# Nanobody substitutions against a bacterial DUF5615 domain-containing protein

Target sequence: MRIWVDAQLSPHLAPWLTERFGIEAYSVRRLGYRDATDEAIFAAAREADAVVMTKDRDFLNLLDAQGPPPRVIWITMGNTSNARMRAVLDSVFLEALASLRQGEAMVEITDLMP

Starting nanobody (both chains are numbered sequentially): EVQLQASGGGLVQAGGSLRLSCAASGSSFSIHSMAWYRQSPGKERELVAKSAGGRTEYADSVKGRFTISNDAAKNTVDLQMNSLKPEDTAVYYCNAILKFASGNHVGYLAVWGQGTQVTVSS

Modelled complex:
Amino acid sequence: MRIWVDAQLSPHLAPWLTERFGIEAYSVRRLGYRDATDEAIFAAAREADAVVMTKDRDFLNLLDAQGPPPRVIWITMGNTSNARMRAVLDSVFLEALASLRQGEAMVEITDLMP
Amino acid sequence: EVQLQASGGGLVQAGGSLRLSCAASGSSFSIHSMAWYRQSPGKERELVAKSAGGRTEYADSVKGRFTISNDAAKNTVDLQMNSLKPEDTAVYYCNAILKFASGNHVGYLAVWGQGTQVTVSS
Repeated sequence: MRIWVDAQLSPHLAPWLTERFGIEAYSVRRLGYRDATDEAIFAAAREADAVVMTKDRDFLNLLDAQGPPPRVIWITMGNTSNARMRAVLDSVFLEALASLRQGEAMVEITDLMP
Repeated sequence: EVQLQASGGGLVQAGGSLRLSCAASGSSFSIHSMAWYRQSPGKERELVAKSAGGRTEYADSVKGRFTISNDAAKNTVDLQMNSLKPEDTAVYYCNAILKFASGNHVGYLAVWGQGTQVTVSS
């Protein structure tokens, strides 16, 4: 499974995911999509069979309109330092991936009661 | 709202033992997993032990010395720490993951307790 980390998230998150979980992960900035629209990233992720990790609700709208692939990890955390983001993901990322593998088109990750 | 209450920290001599306990309160929901993390000054928080679905995971540095156990009926997780070393000195944090459904998708909520200090003197 391949992860594309959207531009609003730290580009250092991708190598950290690889080191921590042994998973293939890339920042969309390093893939050449730094200034790309969400539609372009969505279409490219579909062709690459990548999961999009994003804070942007627009990917949910694209997913509703076009269906998977790609599958999406949607991060809805409020105030986030890089250290807090890593702590949350360290605790929950593998469970999120398991839900996607079981057929969920999208999984939300948060640190506040909905 | 879910709250985590951690206890059992303190000062101990190297080679000694401590038992940490963490209790989840405020709901009768299902907790997906519970874990212990630790953080030393100037370092990032790291996983120490995790219990999920009857499975356990340990950091390499604590394998064979620490044991995580949970009681799903009581929503508690304990960490038995044996053969403690000065490098185990840290603030220990309890973590829980709750799984929830929201509209047409599932989500995971990470909950953190306040830390409890463990100090291992030589």

All structures and binding outcomes here are computed predictions, not measurements.

## Trial 1: Ala110→Leu

Ala110, in the binder's CDR3, rests against target Val88 and shares a backbone hydrogen bond with target Thr110. The substitution is expected to weaken binding.

Leucine keeps both contacts and adds a backbone bond to target Leu112. However, binder Glu44 loses its salt bridge to target Arg86, and binder Trp112 leaves target Ala87. The extra bulk probably nudges the surrounding interface apart.

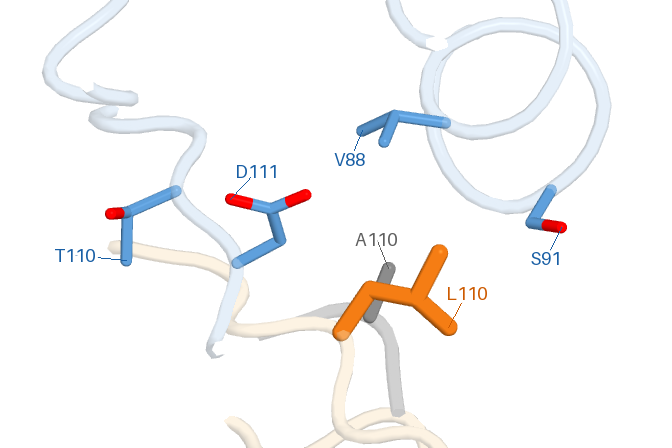
Ala110→Leu near target Val88 and Thr110, with the old side chain gray, the new one orange and target residues blue. Dashes in these pictures mark polar contacts in a single prediction; the description keeps to bonds found in a majority of the models.

## Trial 2: Ser33→Gln + Phe100→Leu + Val106→Phe + Gly107→Asn

Binder Ser33 has no steady partner, and Phe100 lies against target Glu108, Thr110 and Pro114. Binder Val106 touches target Glu104 and pairs backbones with Glu108, which binder Gly107 only grazes. This set yields a binder predicted to grip far less firmly than the incumbent.

No reliable complex emerges, so the loss cannot be traced to any one substitution.

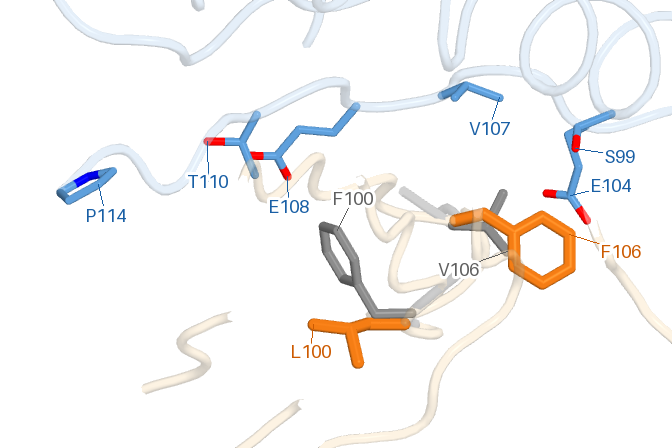
Val106→Phe and Phe100→Leu near target Glu104, Glu108, Thr110 and Pro114.

## Trial 3: His32→Asn + Lys50→Val + Gly107→Arg + Tyr108→Lys

Binder His32 touches target Glu95, Lys50 forms a salt bridge with it, and Gly107 skims target Glu108. Binder Tyr108 nestles among target Val92, Glu95, Ala96 and Val107. After these substitutions, the binder shows a large predicted loss in affinity.

Its placement becomes uncertain. Putting a charge into a largely nonpolar site while deleting a salt bridge is a plausible cause.

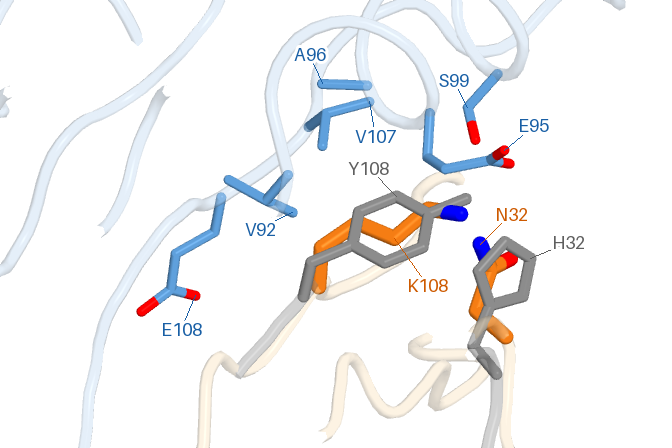
Tyr108→Lys and His32→Asn near target Val92, Glu95, Ala96 and Val107.

## Trial 4: Leu98→His + Phe100→Asp + Ser102→Gln

Binder Leu98 grazes target Met113, while Phe100 covers target Glu108, Thr110 and Pro114, and Ser102 brushes Glu108. The modelled complex is likely much looser than the incumbent's.

The variant finds no dependable binding position. One suspect is the aspartate, which would replace a packing ring with a negative charge beside the target's glutamate.

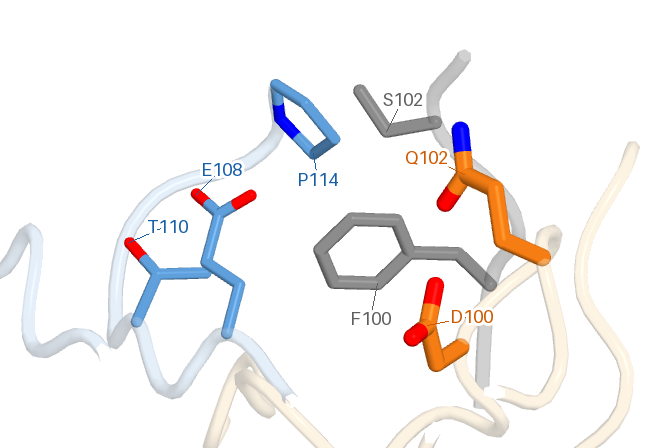
Phe100→Asp and Ser102→Gln, overlaid on the earlier pose, near target Glu108, Thr110 and Pro114.

## Trial 5: His105→Arg + Tyr108→Phe + Leu109→Ala

Binder His105 touches target Met106 and hydrogen-bonds to Glu108. Binder Tyr108 hydrogen-bonds to target Ser99 and the Glu95 backbone, and Leu109 lies along target Thr110 through Met113. In predicted binding, this set is an improvement and becomes the incumbent.

Arg105 reaches target Asp64 for a salt bridge. Phe108 keeps the ring's packing and the backbone bonds to target Glu108 and Thr110, so the hydroxyl seems dispensable. Ala109 touches only target Thr110, while binder Ser102 gains a hydrogen bond to target Glu108 and Ala110 gains a backbone bond to target Leu112. CDR3 may sit better along the target strand, though credit belongs to the set.

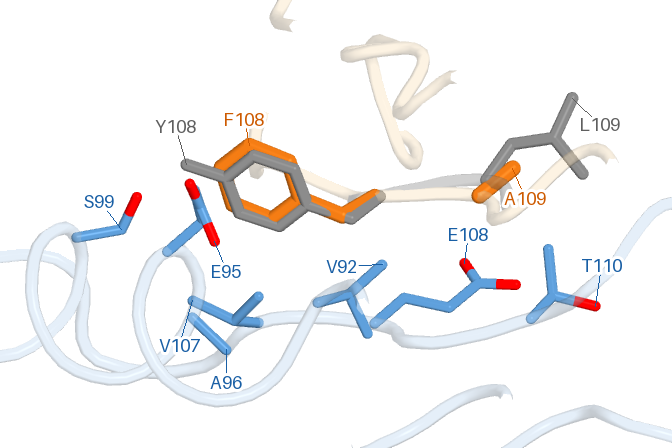
Tyr108→Phe and Leu109→Ala near target Val92, Glu95, Ser99 and Thr110.

## Trial 6: Ile97→Ser + Leu98→Phe + Val106→Arg + Ala110→Met

Binder Ile97 presses on target Ser91 and Val92, and Leu98 skims target Leu112. Binder Val106 and Ala110 meet target Glu104 and Val88, respectively. These substitutions are expected to weaken binding.

Arg106 forms a salt bridge with target Glu104 and Phe98 reaches Met113, but the nanobody shifts. Ser97 hardly reaches the target's helix, and Met110 drops the backbone bond to target Leu112. Those losses may outweigh the gains.

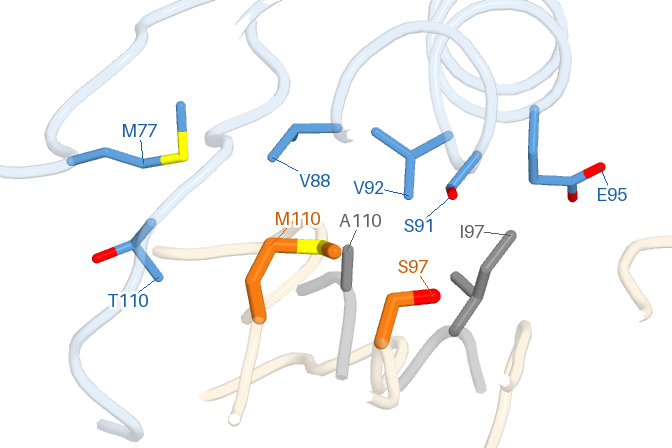
Ala110→Met and Ile97→Ser near target Val88, Ser91, Val92 and Thr110.

## Trial 7: His32→Asn + Ala52→Ile + Gly107→Lys

Binder His32 leans on target Glu95, Ala52 has no lasting contact, and Gly107 just reaches target Glu108. The resulting binder is predicted to grip less firmly than the incumbent.

Asn32 and Ile52 both engage target Ser91. Binder Lys50 switches from target Glu95 to Asp90, an acid that binder Glu57 now approaches too. Lys107 settles on target Glu108 and Thr110 as binder Phe100 loses Glu108. Either charge repulsion or crowding could be responsible.

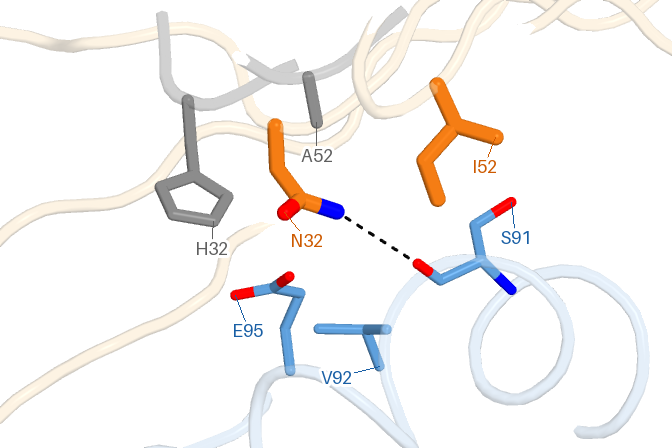
His32→Asn and Ala52→Ile near target Ser91, Val92 and Glu95.

## Trial 8: Lys50→His + Asn95→Ser + Val106→Arg + Phe108→Gln

Binder Lys50 pairs with target Glu95, Asn95 hydrogen-bonds to target Ser91, and Val106 touches target Glu104. Binder Phe108 fills the site around target Val92, Ala96 and Val107. After this set, predicted affinity falls far below the incumbent's.

No trustworthy pose remains. As in Trial 3, both Lys50 and the ring at binder position 108 are gone, suggesting that at least one matters.

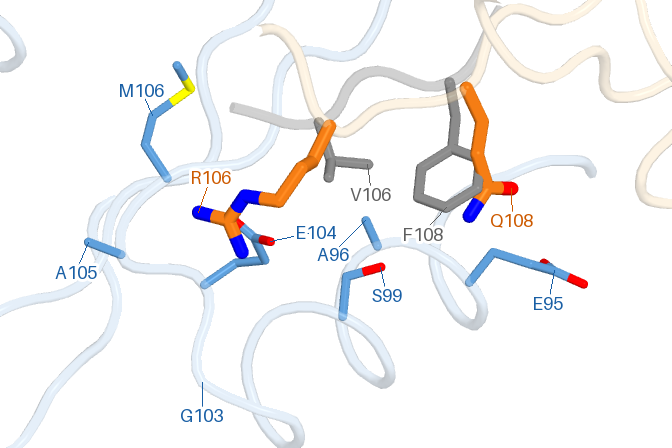
Phe108→Gln and Val106→Arg, overlaid on the earlier pose, near target Glu95, Ala96, Ser99 and Glu104.

## Trial 9: Gly107→Lys

Binder Gly107 makes only glancing contact with target Glu108. With lysine there, the modelled complex is likely looser than the incumbent's.

Lys107 does form a salt bridge with that glutamate. But binder Phe100 loses target Glu108 and Thr110, and binder Ser102 loses its hydrogen bond. Glycine apparently leaves room for these neighbors, so the lysine may also explain some of Trial 7's loss.

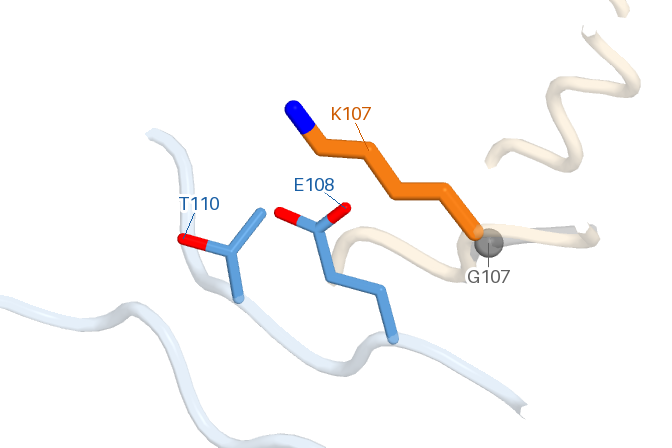
Gly107→Lys beside target Glu108 and Thr110.

## Trial 10: Leu98→Lys + Ser102→Gly + Arg105→Lys + Ala110→Leu

Binder Leu98 brushes target Leu112, Ser102 hydrogen-bonds to target Glu108, Arg105 pairs with target Asp64, and Ala110 sits on target Val88. In predicted binding, this is a big step backward.

The complex is too uncertain to read contacts from. Ala110→Leu was unfavorable alone and probably contributes.

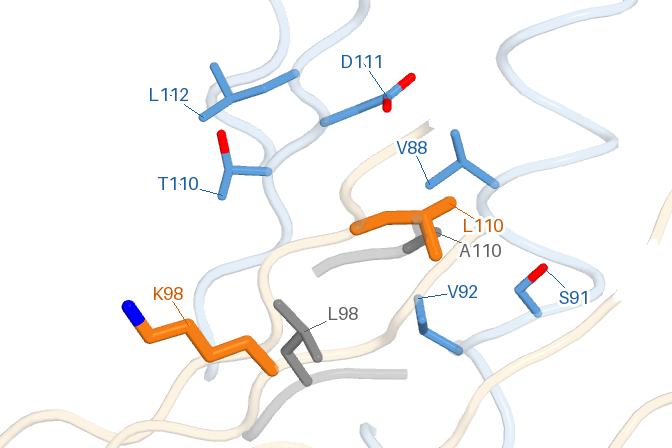
Ala110→Leu and Leu98→Lys near target Val88, Thr110 and Leu112.

## Trial 11: Leu98→Arg

Binder Leu98 scarcely touches target Leu112. The substitution is expected to improve binding, and it joins the incumbent.

Arginine makes equally little contact. Elsewhere, binder Tyr37 gains packing with target Asp90 and Phe108 with target Ser99, while binder Lys50 loses its salt bridge to target Glu95. These contacts do not clearly explain the gain, which may be indirect.

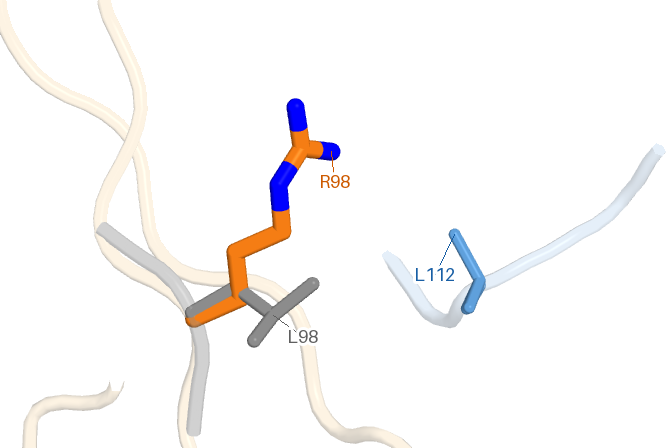
Leu98→Arg beside target Leu112.

## Trial 12: Arg105→Gln + Val106→Ile + Gly107→Tyr + Val111→Ile

Binder Arg105, Val106 and Val111 rest on target Met106, Glu104 and Leu112, respectively, and Gly107 skims target Val107 and Glu108. This set yields a binder with a much weaker predicted grip.

Gln105 and Ile106 keep their partners, but Ile111 loses its own. Tyr107 lands on target Glu108 while binder Phe100 loses both Glu108 and Thr110, which resembles the crowding seen with lysine.

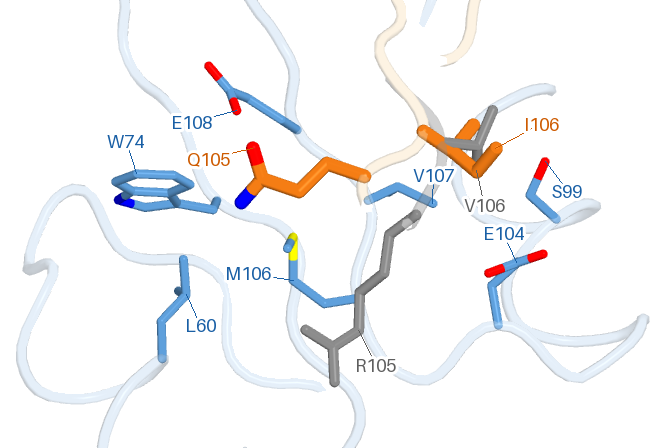
Val106→Ile and Arg105→Gln near target Glu104, Met106, Val107 and Glu108.

## Trial 13: Ala96→Asn + Ser102→Asp + Arg105→His + Ala110→Leu

Binder Ala96 and Ser102 lightly touch target Ser91 and Glu108, respectively. Binder Arg105 lies on target Met106, and Ala110 on target Val88. After these substitutions, the binder shows a steep drop in predicted affinity.

His105 hydrogen-bonds to target Glu108, but Asp102 puts a like charge beside it. Asn96 finds no partner, and Leu110 loses the backbone bond to target Leu112. Repulsion and bulk probably both contribute.

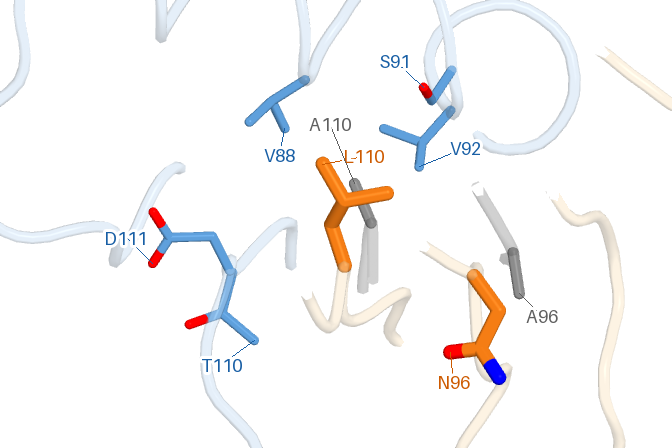
Ala110→Leu and Ala96→Asn near target Val88, Ser91 and Thr110.

## Trial 14: Gly107→Lys

In the incumbent, which now carries Arg98, Gly107 grazes target Val107 and Glu108. The complex with lysine is predicted to be looser.

The salt bridge to target Glu108 forms again, and binder Phe100 again loses that residue. Binder Tyr37 also leaves target Asp90. The new charge pair seems not to repay the disruption.

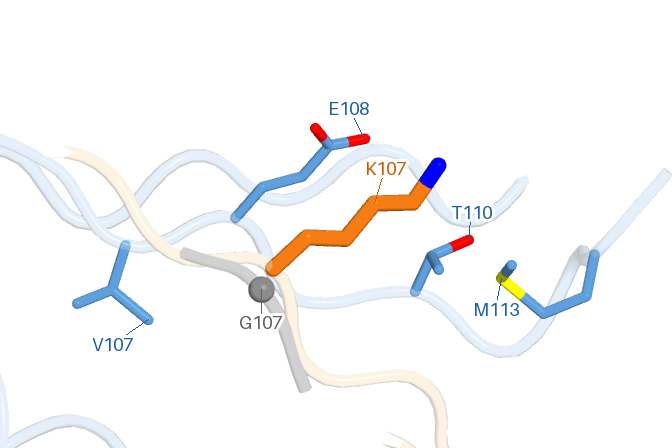
Gly107→Lys near target Val107, Glu108 and Thr110.

## Trial 15: Phe100→Lys + Ser102→Thr + Ala110→Ser

Binder Phe100 covers target Glu108 and Thr110, Ser102 brushes Glu108, and Ala110 meets target Val88. For predicted binding, this set is a step backward.

Ser110 keeps alanine's contacts and adds a hydrogen bond to target Ser91. Neither Lys100 nor Thr102 holds on to the target, so losing the aromatic packing is the likeliest cost.

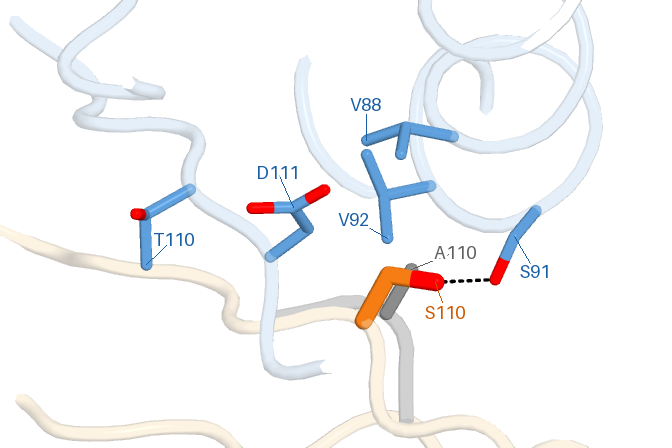
Ala110→Ser near target Val88, Ser91 and Thr110.

## Trial 16: His32→Asn + Ala52→Ile + Ile97→Val + Lys99→Arg

Binder His32 hydrogen-bonds to target Glu95, and Ile97 lies against target Ser91 and Val92. Binder Ala52 and Lys99 have no steady partners. These substitutions are expected to improve binding, and all four enter the incumbent.

Target Glu95 is now surrounded: binder Asn32 and Ser33 hydrogen-bond to it, Ile52 and Val97 pack against it, and Lys50 regains its salt bridge. Arg99 stays uninvolved. This cluster probably explains the gain. Asn32 and Ile52 also appeared in Trial 7, so their value may depend on what accompanies them.

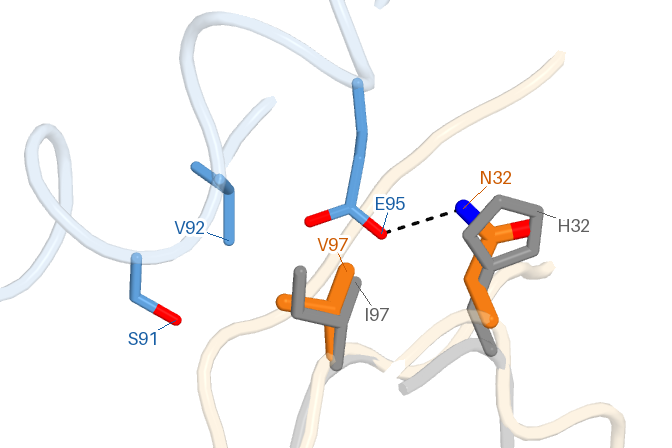
Ile97→Val and His32→Asn near target Ser91, Val92 and Glu95.

## Trial 17: Asn95→Thr + Ser102→Lys + Val106→Gly + Val111→Thr

Binder Asn95 and Ser102 hydrogen-bond to target Ser91 and Glu108, respectively, while Val106 and Val111 rest on target Glu104 and Leu112. The resulting binder is predicted to grip far less firmly.

Both hydrogen bonds vanish, Gly106 keeps only its backbone bond, and Thr111 loses contact. The nanobody shifts, probably because several small supports go at once.

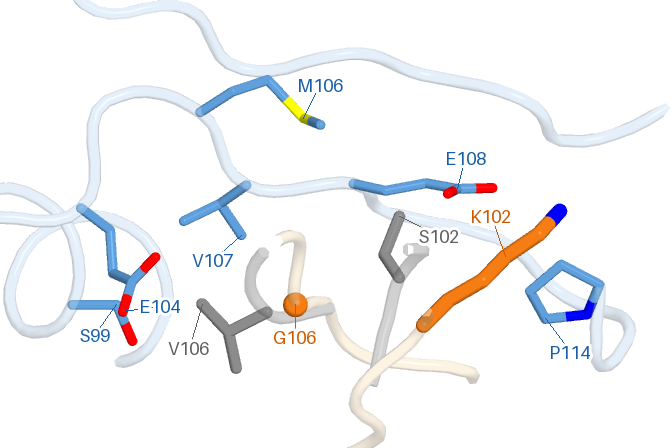
Val106→Gly and Ser102→Lys near target Glu104, Met106 and Glu108.

## The best design and what the target wants

The best design comes from Trial 16 and carries His32→Asn + Ala52→Ile + Ile97→Val + Leu98→Arg + Lys99→Arg + His105→Arg + Tyr108→Phe + Leu109→Ala. It is predicted to bind far better than the starting nanobody, with a confidently modelled interface.

Final sequence: EVQLQASGGGLVQAGGSLRLSCAASGSSFSINSMAWYRQSPGKERELVAKSIGGRTEYADSVKGRFTISNDAAKNTVDLQMNSLKPEDTAVYYCNAVRRFASGNRVGFAAVWGQGTQVTVSS

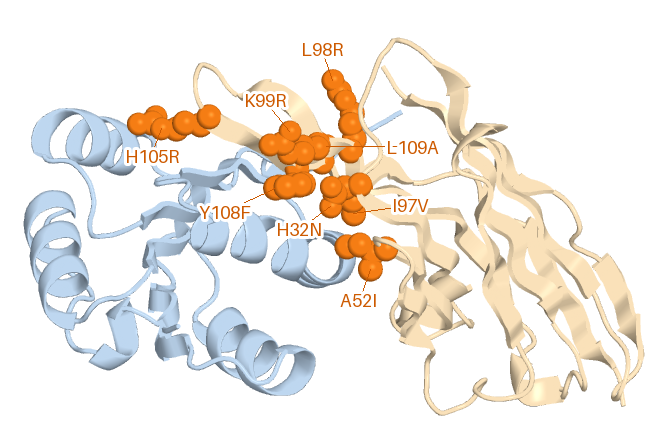
The final complex, with the target pale blue, the binder pale orange and side chains that differ from the start as orange spheres.

The predictions favor a CDR3 that runs along the target's strand, with binder positions 106, 108 and 110 making backbone bonds to target Glu108, Thr110 and Leu112. They favor an aromatic ring at binder position 108, against target Val92, Ala96 and Val107, and another at binder position 100, over target Glu108 and Thr110. Around these, the best design keeps glycine at 107, alanine at 109 and 110, and valine at 106 and 111.

On the helical side, target Glu95 appears to suit hydrogen-bond donors at binder positions 32 and 33, lysine at 50, and branched nonpolar residues at 52 and 97. Binder Tyr37 and Asn95 hold target Asp90 and Ser91. Binder Glu44, Glu57 and Arg105 add salt bridges to target Arg86, Arg20 and Asp64, and arginine is favored at binder position 98 for unclear reasons.

The clearest things to avoid, each tested alone, are lysine at binder position 107 and leucine at 110. Combined substitutions also argue against losing either ring or placing an acid beside target Glu108. A new salt bridge is no guarantee of better predicted binding if it displaces contacts already in place.